User: The target is an NlpC/P60 domain-containing protein from Actinomycetes.

Target sequence: MVHIRGAVVAAVWAAVLAGPGAGPAAAAPLSAPGRGGPRTVLPAVRPLGDRLEPAIRYAMAHLGDPFAIGGAGPRRWDCSGLVQQAYRRAGVRLPRIAADQYRATKRIPRRSLRRGDLVFWSGNGRASGVHHVAVYLGGERYIEAPRPGFKVRVSAFSRYRPNLYGRVG

Starting minibinder sequence: MKVKFKGLSMEIKTVEKNGKRYKLRIVRDGDKVIEQEAGKDNISKFIQSVLRAFALMEKKGMSDEELEKIKEEVHEEIKKFLKE

In silico complex, binder last:
């Protein structure tokens, strides 16, 4: 699909707006002078990032859990297993392998990163080279299951900078 | 270590190249051989390739119990390698 990224964003905004609860375009004409009654709500345009807070909460709840190759919970994780299960809590199904997770996202530039986006490390700058993934927290920080001998932790770009960025749509 | 299941095999061993030690993964599906070497600095790529082998074993019907045992064995093998 040529405009998948744009269409996904619009569809997500429409879905957020499909839960009407606010707005000045009243569905009911005012027969009363006051404005303290039930509010007719226009759909508001909402950032997609609110939908990913359950994923961040899940990942953060597992700080200190040990890394294990093949780990996908409940208390042991590899990098892509943590991401997969965290996103499941936000209603998003991701593939098990980090490279496939990258392929399942829309590519974004670094400056577009938002809390909840995925950050990746690739040895060749392409999906085929992806070997690590983490959930972006904002402020050049991410939560990861790093490698054997370590535990789920928050890390900074200054320690190890990702080079690919993806947004689930 | 070496695992065989329904025509798929995976072998993980330590090899030496130019004075440096690497993990080599050899995966066979029938006669096809895929090899990957990873030194300590690139072990994440090696781990991701091992996860693909786990997915193939699961697809061919390996039980959850068998798969978890293999995952633990691979994890310990890699942990030892990283300490060396």
């Amino acid at each position: 699909m040529v405009h998948i990224r744009g269409a996904v964003v619009a569809a997500v905004w429409a879905a957020v707006l499909a839960g009407p609860g606010a707005g000045p375009a009243a569905a009911a004409p005012l027969s009363a002078p006051g404005r303290g009654g039930p509010r007719t709500v226009l759909p508001a345009v909402r950032p997609l990032g609110d939908r990913l807070e359950p994923a961040i909460r899940y990942a953060m709840a597992h700080l200190g859990d040990p890394f294990a190759i093949g780990g996908a919970g409940p208390r042991r994780w590899d990098c892509s297993g943590l991401v997969q299960q965290a996103y499941r809590r936000a209603g998003v199904r991701l593939p098990r392998i980090a490279a496939d997770q990258y392929r399942a996202t829309k590519r974004i530039p670094r400056r577009s990163l938002r809390r909840g986006d995925l950050v990746f490390w690739s040895g060749n700058g392409r999906a085929s080279g992806v070997h690590h993934v983490a959930v972006y927290l904002g402020g050049e920080r991410y939560i990861e299951a790093p490698r054997p001998g370590f535990k789920v932790r928050v890390s900074a770009f200054s320690r190890y900078r990702p080079n690919l960025y993806g947004r689930v749509g | 270590m070496k695992v065989k299941f329904k025509g798929l095999s995976m072998e993980i061993k330590t090899v030496e190249k130019n004075g440096k030690r690497y993990k080599l993964r050899i995966v066979r599906d029938g006669d096809k051989v895929i090899e990957q070497e990873a030194g300590k600095d690139n072990i994440s790529k090696f781990i991701q390739s091992v996860l693909r082998a786990f997915a193939l074993m699961e697809k061919k019907g390996m039980s959850d119990e068998e798969l978890e045992k293999i995952k633990e064995e691979v994890h310990e093998e890699i942990k030892k390698f990283l300490k060396e």

Expert: All structures and binding effects discussed here are predictions, not measurements.

User: What does the binder mutation V74K do?

Expert: Val74, in the binder's second helix, rests against the target's Ile69. With lysine there, the variant ranks far worse than the starting design. No reliable pose emerges, but a charged side chain is probably a poor partner for the nonpolar isoleucine.

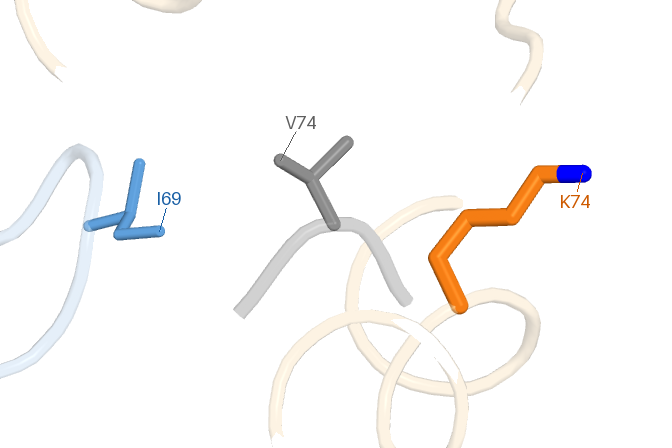
V74K near the target's Ile69, with the old side chain gray, the new one orange and target residues blue. Throughout, dashed lines are the polar contacts of just the one model drawn; the text goes by what most predictions agree on, which may be fewer bonds.

User: How about V74Y?

Expert: This replaces the same valine beside target Ile69, and it ranks worse. The binder cannot be placed with confidence; the ring may be too bulky for a spot that suits compact valine.

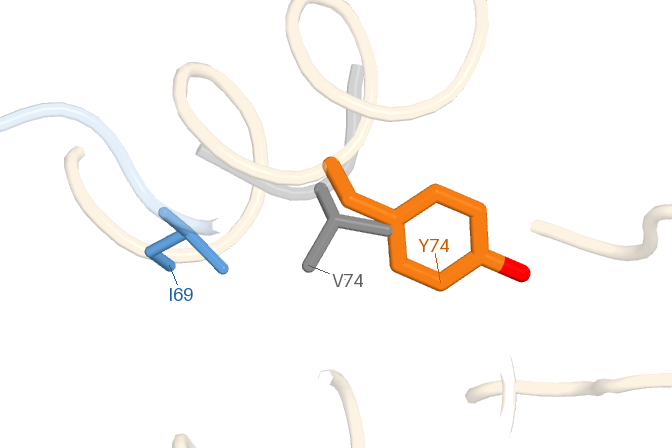
V74Y beside the target's Ile69.

User: What happens with L67I?

Expert: Leu67, also in the binder's second helix, has no consistent contact with the target. The modelled interface deteriorates, and the pose becomes uncertain. The contacts don't explain this, though isoleucine's branching near the backbone might disturb the binder's own helix.

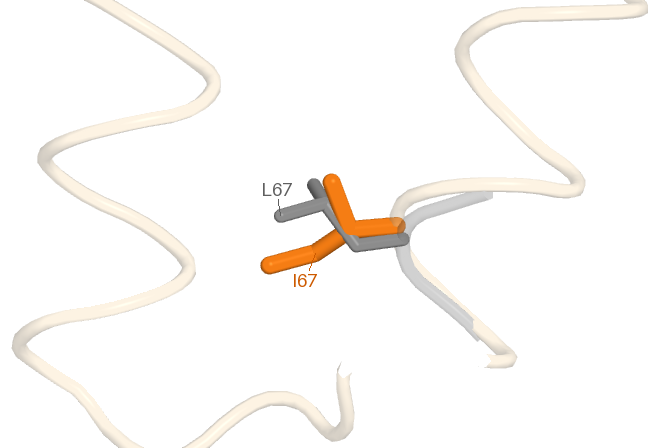
L67I, with no target residue near enough to be drawn.

User: And L51Y?

Expert: Leu51, in the binder's first helix, makes a hydrophobic contact with the target's Ile97. Tyrosine ranks far worse and yields no dependable pose. Its larger, rigid ring plausibly crowds the target loops here.

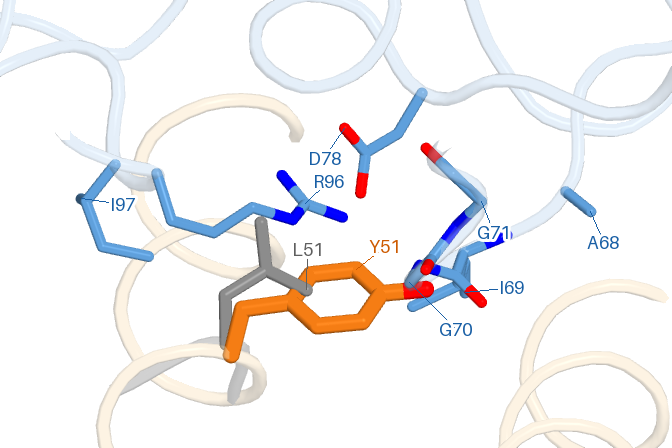
L51Y overlaid on the earlier pose, near target residues including Ile69, Asp78, Arg96 and Ile97.

User: What about Q48E?

Expert: Gln48, in the binder's first helix, hydrogen-bonds to the backbone of target Ala98 and lies against target His131. The modelled interface deteriorates sharply, leaving no trustworthy placement. Glutamate has nearly the same shape but carries a charge and lacks the amide's hydrogen-bond donor, and either difference could matter.

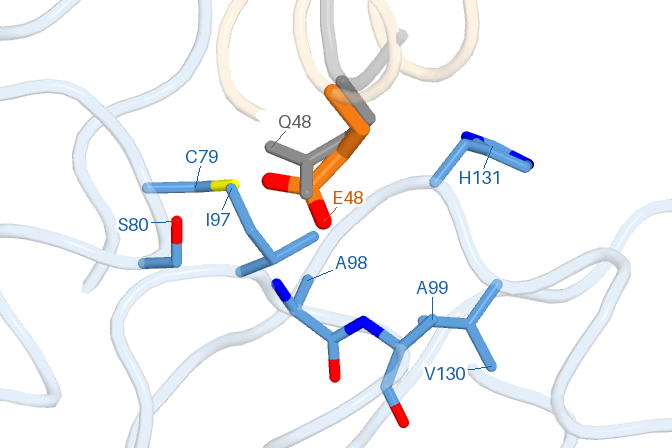
Q48E overlaid on the earlier pose, near target residues including Ser80, Ala98 and His131.

User: How does K71Y fare?

Expert: Lys71, in the binder's second helix, lies against the target's Gly70. This variant ranks worse, and its pose is unresolved. A stiff ring may follow the target loop less easily than flexible lysine.

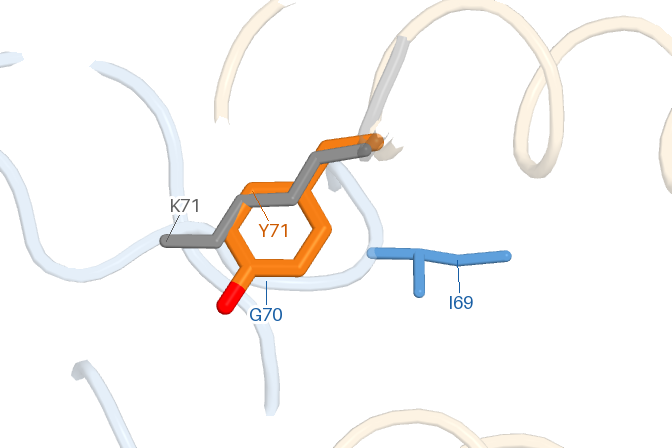
K71Y overlaid on the earlier pose, beside the target's Ile69 and Gly70.

User: And K71G?

Expert: This removes the side chain that meets target Gly70, and the result ranks far worse. There is no reliable pose to inspect, but glycine probably gives up that contact while also loosening the helix.

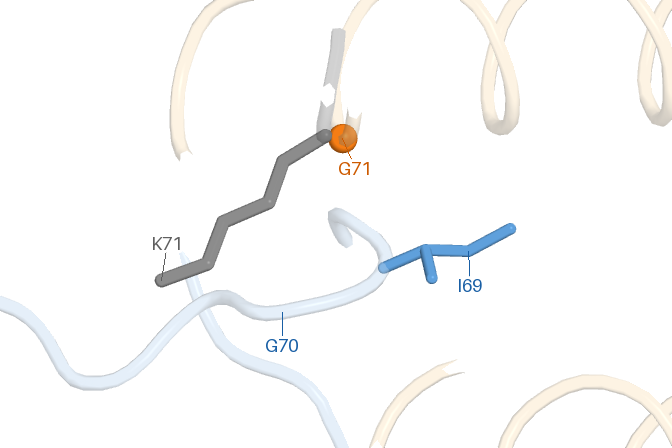
K71G overlaid on the earlier pose, with the target's Ile69 and Gly70.

User: What does Q48L do?

Expert: Leucine replaces the glutamine that bonds to target Ala98 and touches target His131. The modelled interface deteriorates greatly, with no convincing pose. Leucine's side chain cannot hydrogen-bond, which suggests that filling the space is not enough here.

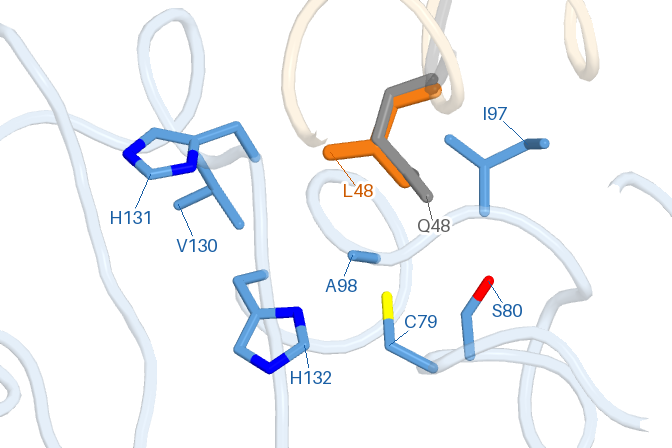
Q48L overlaid on the earlier pose, near target residues including Ala98, Val130 and His131.

User: How about L51Q?

Expert: The binder's leucine against target Ile97 becomes a polar residue of similar size. It ranks worse, and the binder's placement is uncertain. Together with the tyrosine result, this points to a preference for a moderately sized aliphatic side chain.

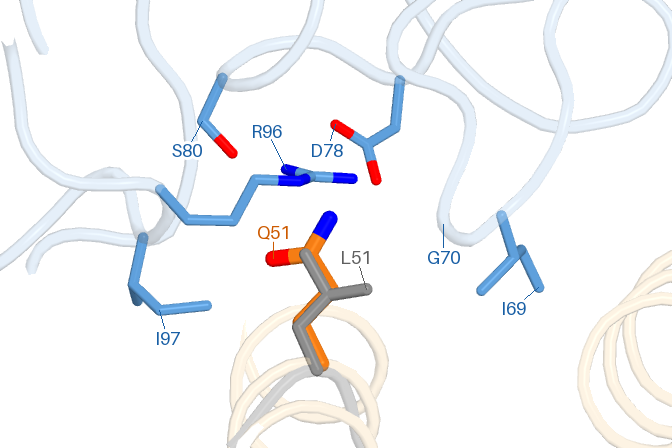
L51Q overlaid on the earlier pose, near target residues including Ile69, Asp78 and Ile97.

User: What happens with I47R?

Expert: Ile47, in the binder's first helix, touches both Ile69 and Pro148 of the target. Arginine ranks far worse. Its contacts cannot be assigned reliably, but a long, charged side chain probably fits badly between these nonpolar partners.

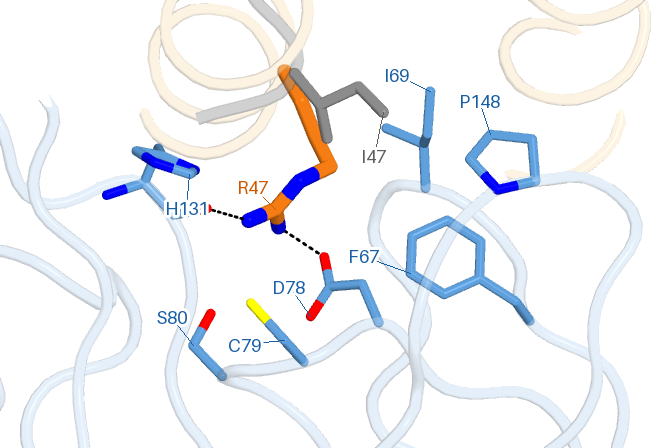
I47R among target residues including Ile69, Asp78, His131 and Pro148.

User: What about K71M?

Expert: Methionine takes the place of the lysine lying against target Gly70. The variant ranks far worse, with no settled pose. Methionine is also long and flexible, so flexibility alone seems insufficient. All three replacements remove lysine's positive charge, which may matter, although the contacts don't show why.

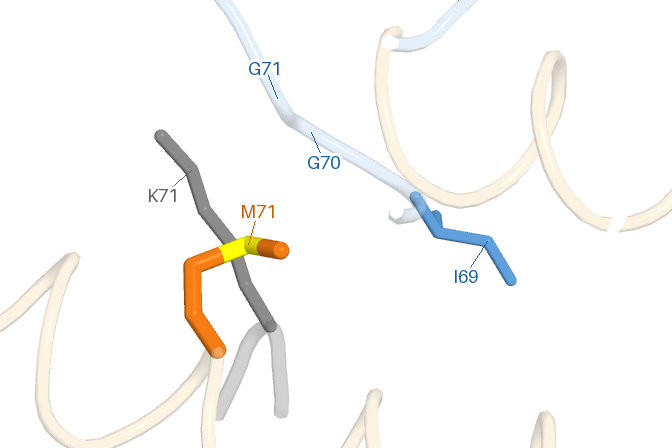
K71M overlaid on the earlier pose, beside the target's Ile69, Gly70 and Gly71.

User: And I47F?

Expert: Here an aromatic ring replaces the isoleucine touching target Ile69 and Pro148. The modelled interface deteriorates severely, and no clear pose results. Since phenylalanine is also hydrophobic, size and shape seem to matter too. The starting design remains the current lead.

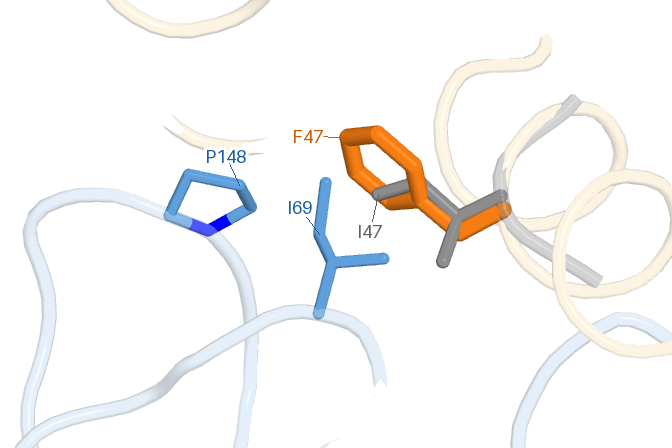
I47F overlaid on the earlier pose, with the target's Ile69 and Pro148.

User: How does A55L fare?

Expert: Ala55, in the binder's first helix, makes no lasting contact with the target. With leucine, the variant ranks better and becomes the current lead. Leu55 reaches the target's Arg96 and Ile97, so the longer nonpolar side chain probably covers surface that alanine leaves open. Elsewhere, binder Gln48 gains a hydrogen bond to target Ser80, and binder Phe54 settles against target Gly70.

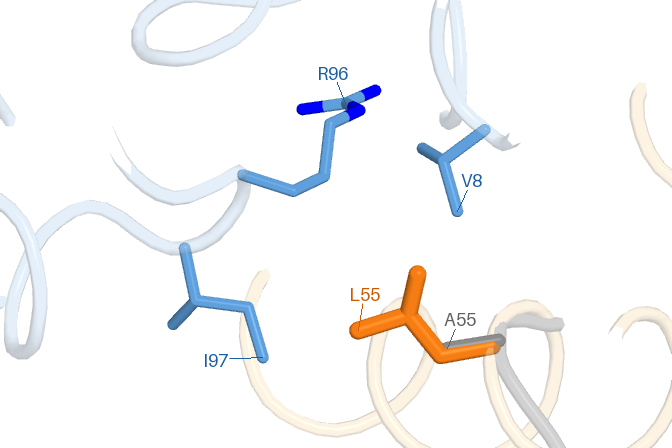
A55L with the earlier binder overlaid on the new pose, near the target's Val8, Arg96 and Ile97.

User: What does V74W do on top of A55L?

Expert: Tryptophan replaces the valine resting on target Ile69, and the variant ranks worse than the current lead. Despite its size, Trp74 only grazes Ile69, and the binder moves. Binder Leu51 picks up target Arg96, but the new contacts with target Ser80 and Gly70 disappear. As with lysine and tyrosine, a larger side chain seems unable to reproduce valine's close fit.

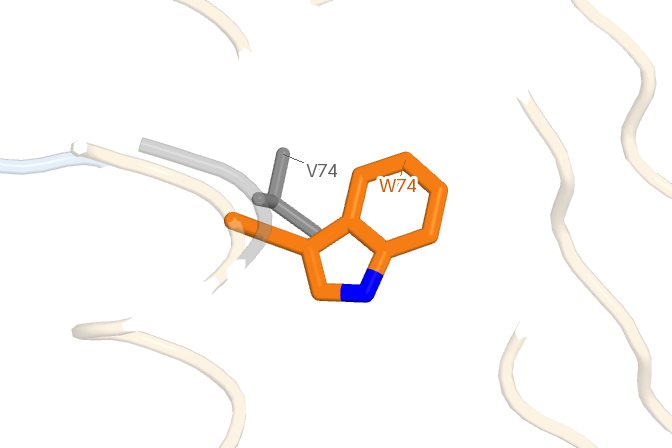
V74W with the earlier binder overlaid on the new pose, and no target residue near enough to be drawn.

User: How about Q48W?

Expert: In the current lead, binder Gln48 hydrogen-bonds to target Ser80 and the backbone of target Ala98, while touching target His131. With tryptophan, the modelled interface deteriorates sharply, and no credible pose remains. The large ring probably cannot match glutamine's bonding geometry. All three mutations here suggest a need for a slim, neutral amide.

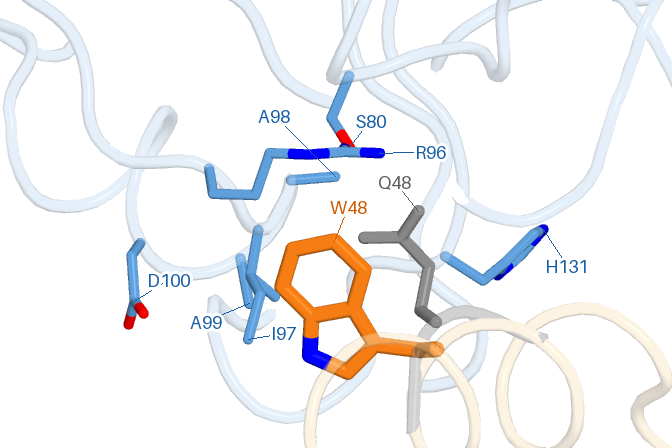
Q48W overlaid on the earlier pose, near target residues including Ser80, Ala98 and His131.

User: What happens with H75N?

Expert: His75, in the binder's second helix, touches the target's Phe67, Ala68, Ile69 and Pro148, and hydrogen-bonds to the Ile69 backbone. The modelled interface improves greatly, making A55L+H75N the current lead.

Asn75 keeps that hydrogen bond and the contacts with Ala68 and Ile69, but leaves Phe67 and Pro148. The binder repositions, and its Leu51 now also meets target Ile69 and Asp78. Meanwhile, binder Asn42 loses its hydrogen bond and packing with target His131, and binder Gln48 loses its bond to target Ser80. The smaller polar side chain may let the helices seat more snugly around Ile69, outweighing those losses.

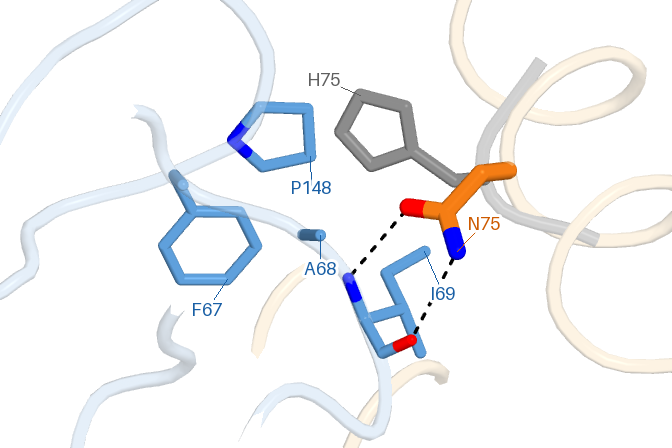
H75N beside the target's Phe67, Ala68, Ile69 and Pro148.

User: And V50D?

Expert: Val50, in the binder's first helix, only brushes target Ile69. Aspartate ranks worse than the current lead. Asp50 likewise hardly reaches Ile69, while the pose changes and binder Ser44 gains a hydrogen bond to target His131. These contacts don't explain the decline; a charge beside the hydrophobic patch may be costly, or may disturb the binder's own packing.

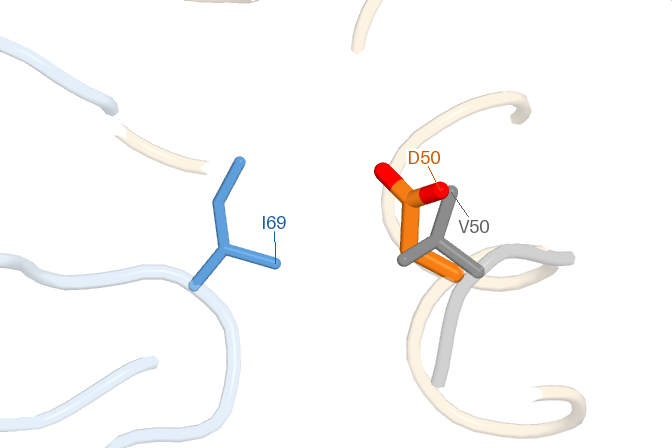
V50D with the earlier binder overlaid on the new pose, near the target's Ile69.

User: Which design ranks best overall?

Expert: A55L+H75N, which ranks far better than the start and has a confidently predicted interface.

Final sequence: MKVKFKGLSMEIKTVEKNGKRYKLRIVRDGDKVIEQEAGKDNISKFIQSVLRAFLLMEKKGMSDEELEKIKEEVNEEIKKFLKE

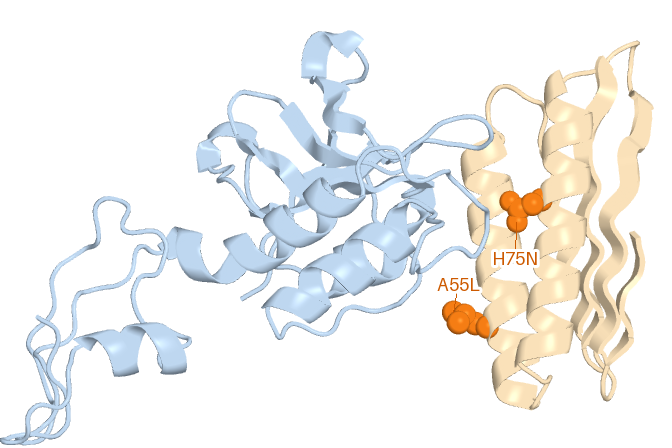
The final complex, with the target pale blue, the binder pale orange and the binder's Leu55 and Asn75 as orange spheres.

User: What does this target want from a binder?

Expert: The predictions favor closely fitting aliphatic side chains against the target's loops. Target Ile69 is central, surrounded by the binder's Ile47, Leu51, Val74 and Ile78, along with aromatic Phe54. Binder Leu51 and Leu55 cover target Ile97, with leucine preferred to alanine at 55, while binder Ile47 and Leu82 meet target Pro148.

They also favor neutral amides that hydrogen-bond to the target backbone: binder Gln48 to Ala98, and binder Asn75 to Ile69. Binder Lys71, beside target Gly70, ranks above every replacement tried. Binder Arg52 forms a salt bridge with target Asp100 but also sits near the like-charged target Arg103, and no variant tests its value.

On the binder, the predictions argue against aromatic rings at 47, 48, 51, 71 and 74, against the charges tried at 47, 48, 50 and 74, and against making 48 nonpolar or 51 polar. Even a conservative mutation without a direct target contact, such as L67I, can weaken predicted binding.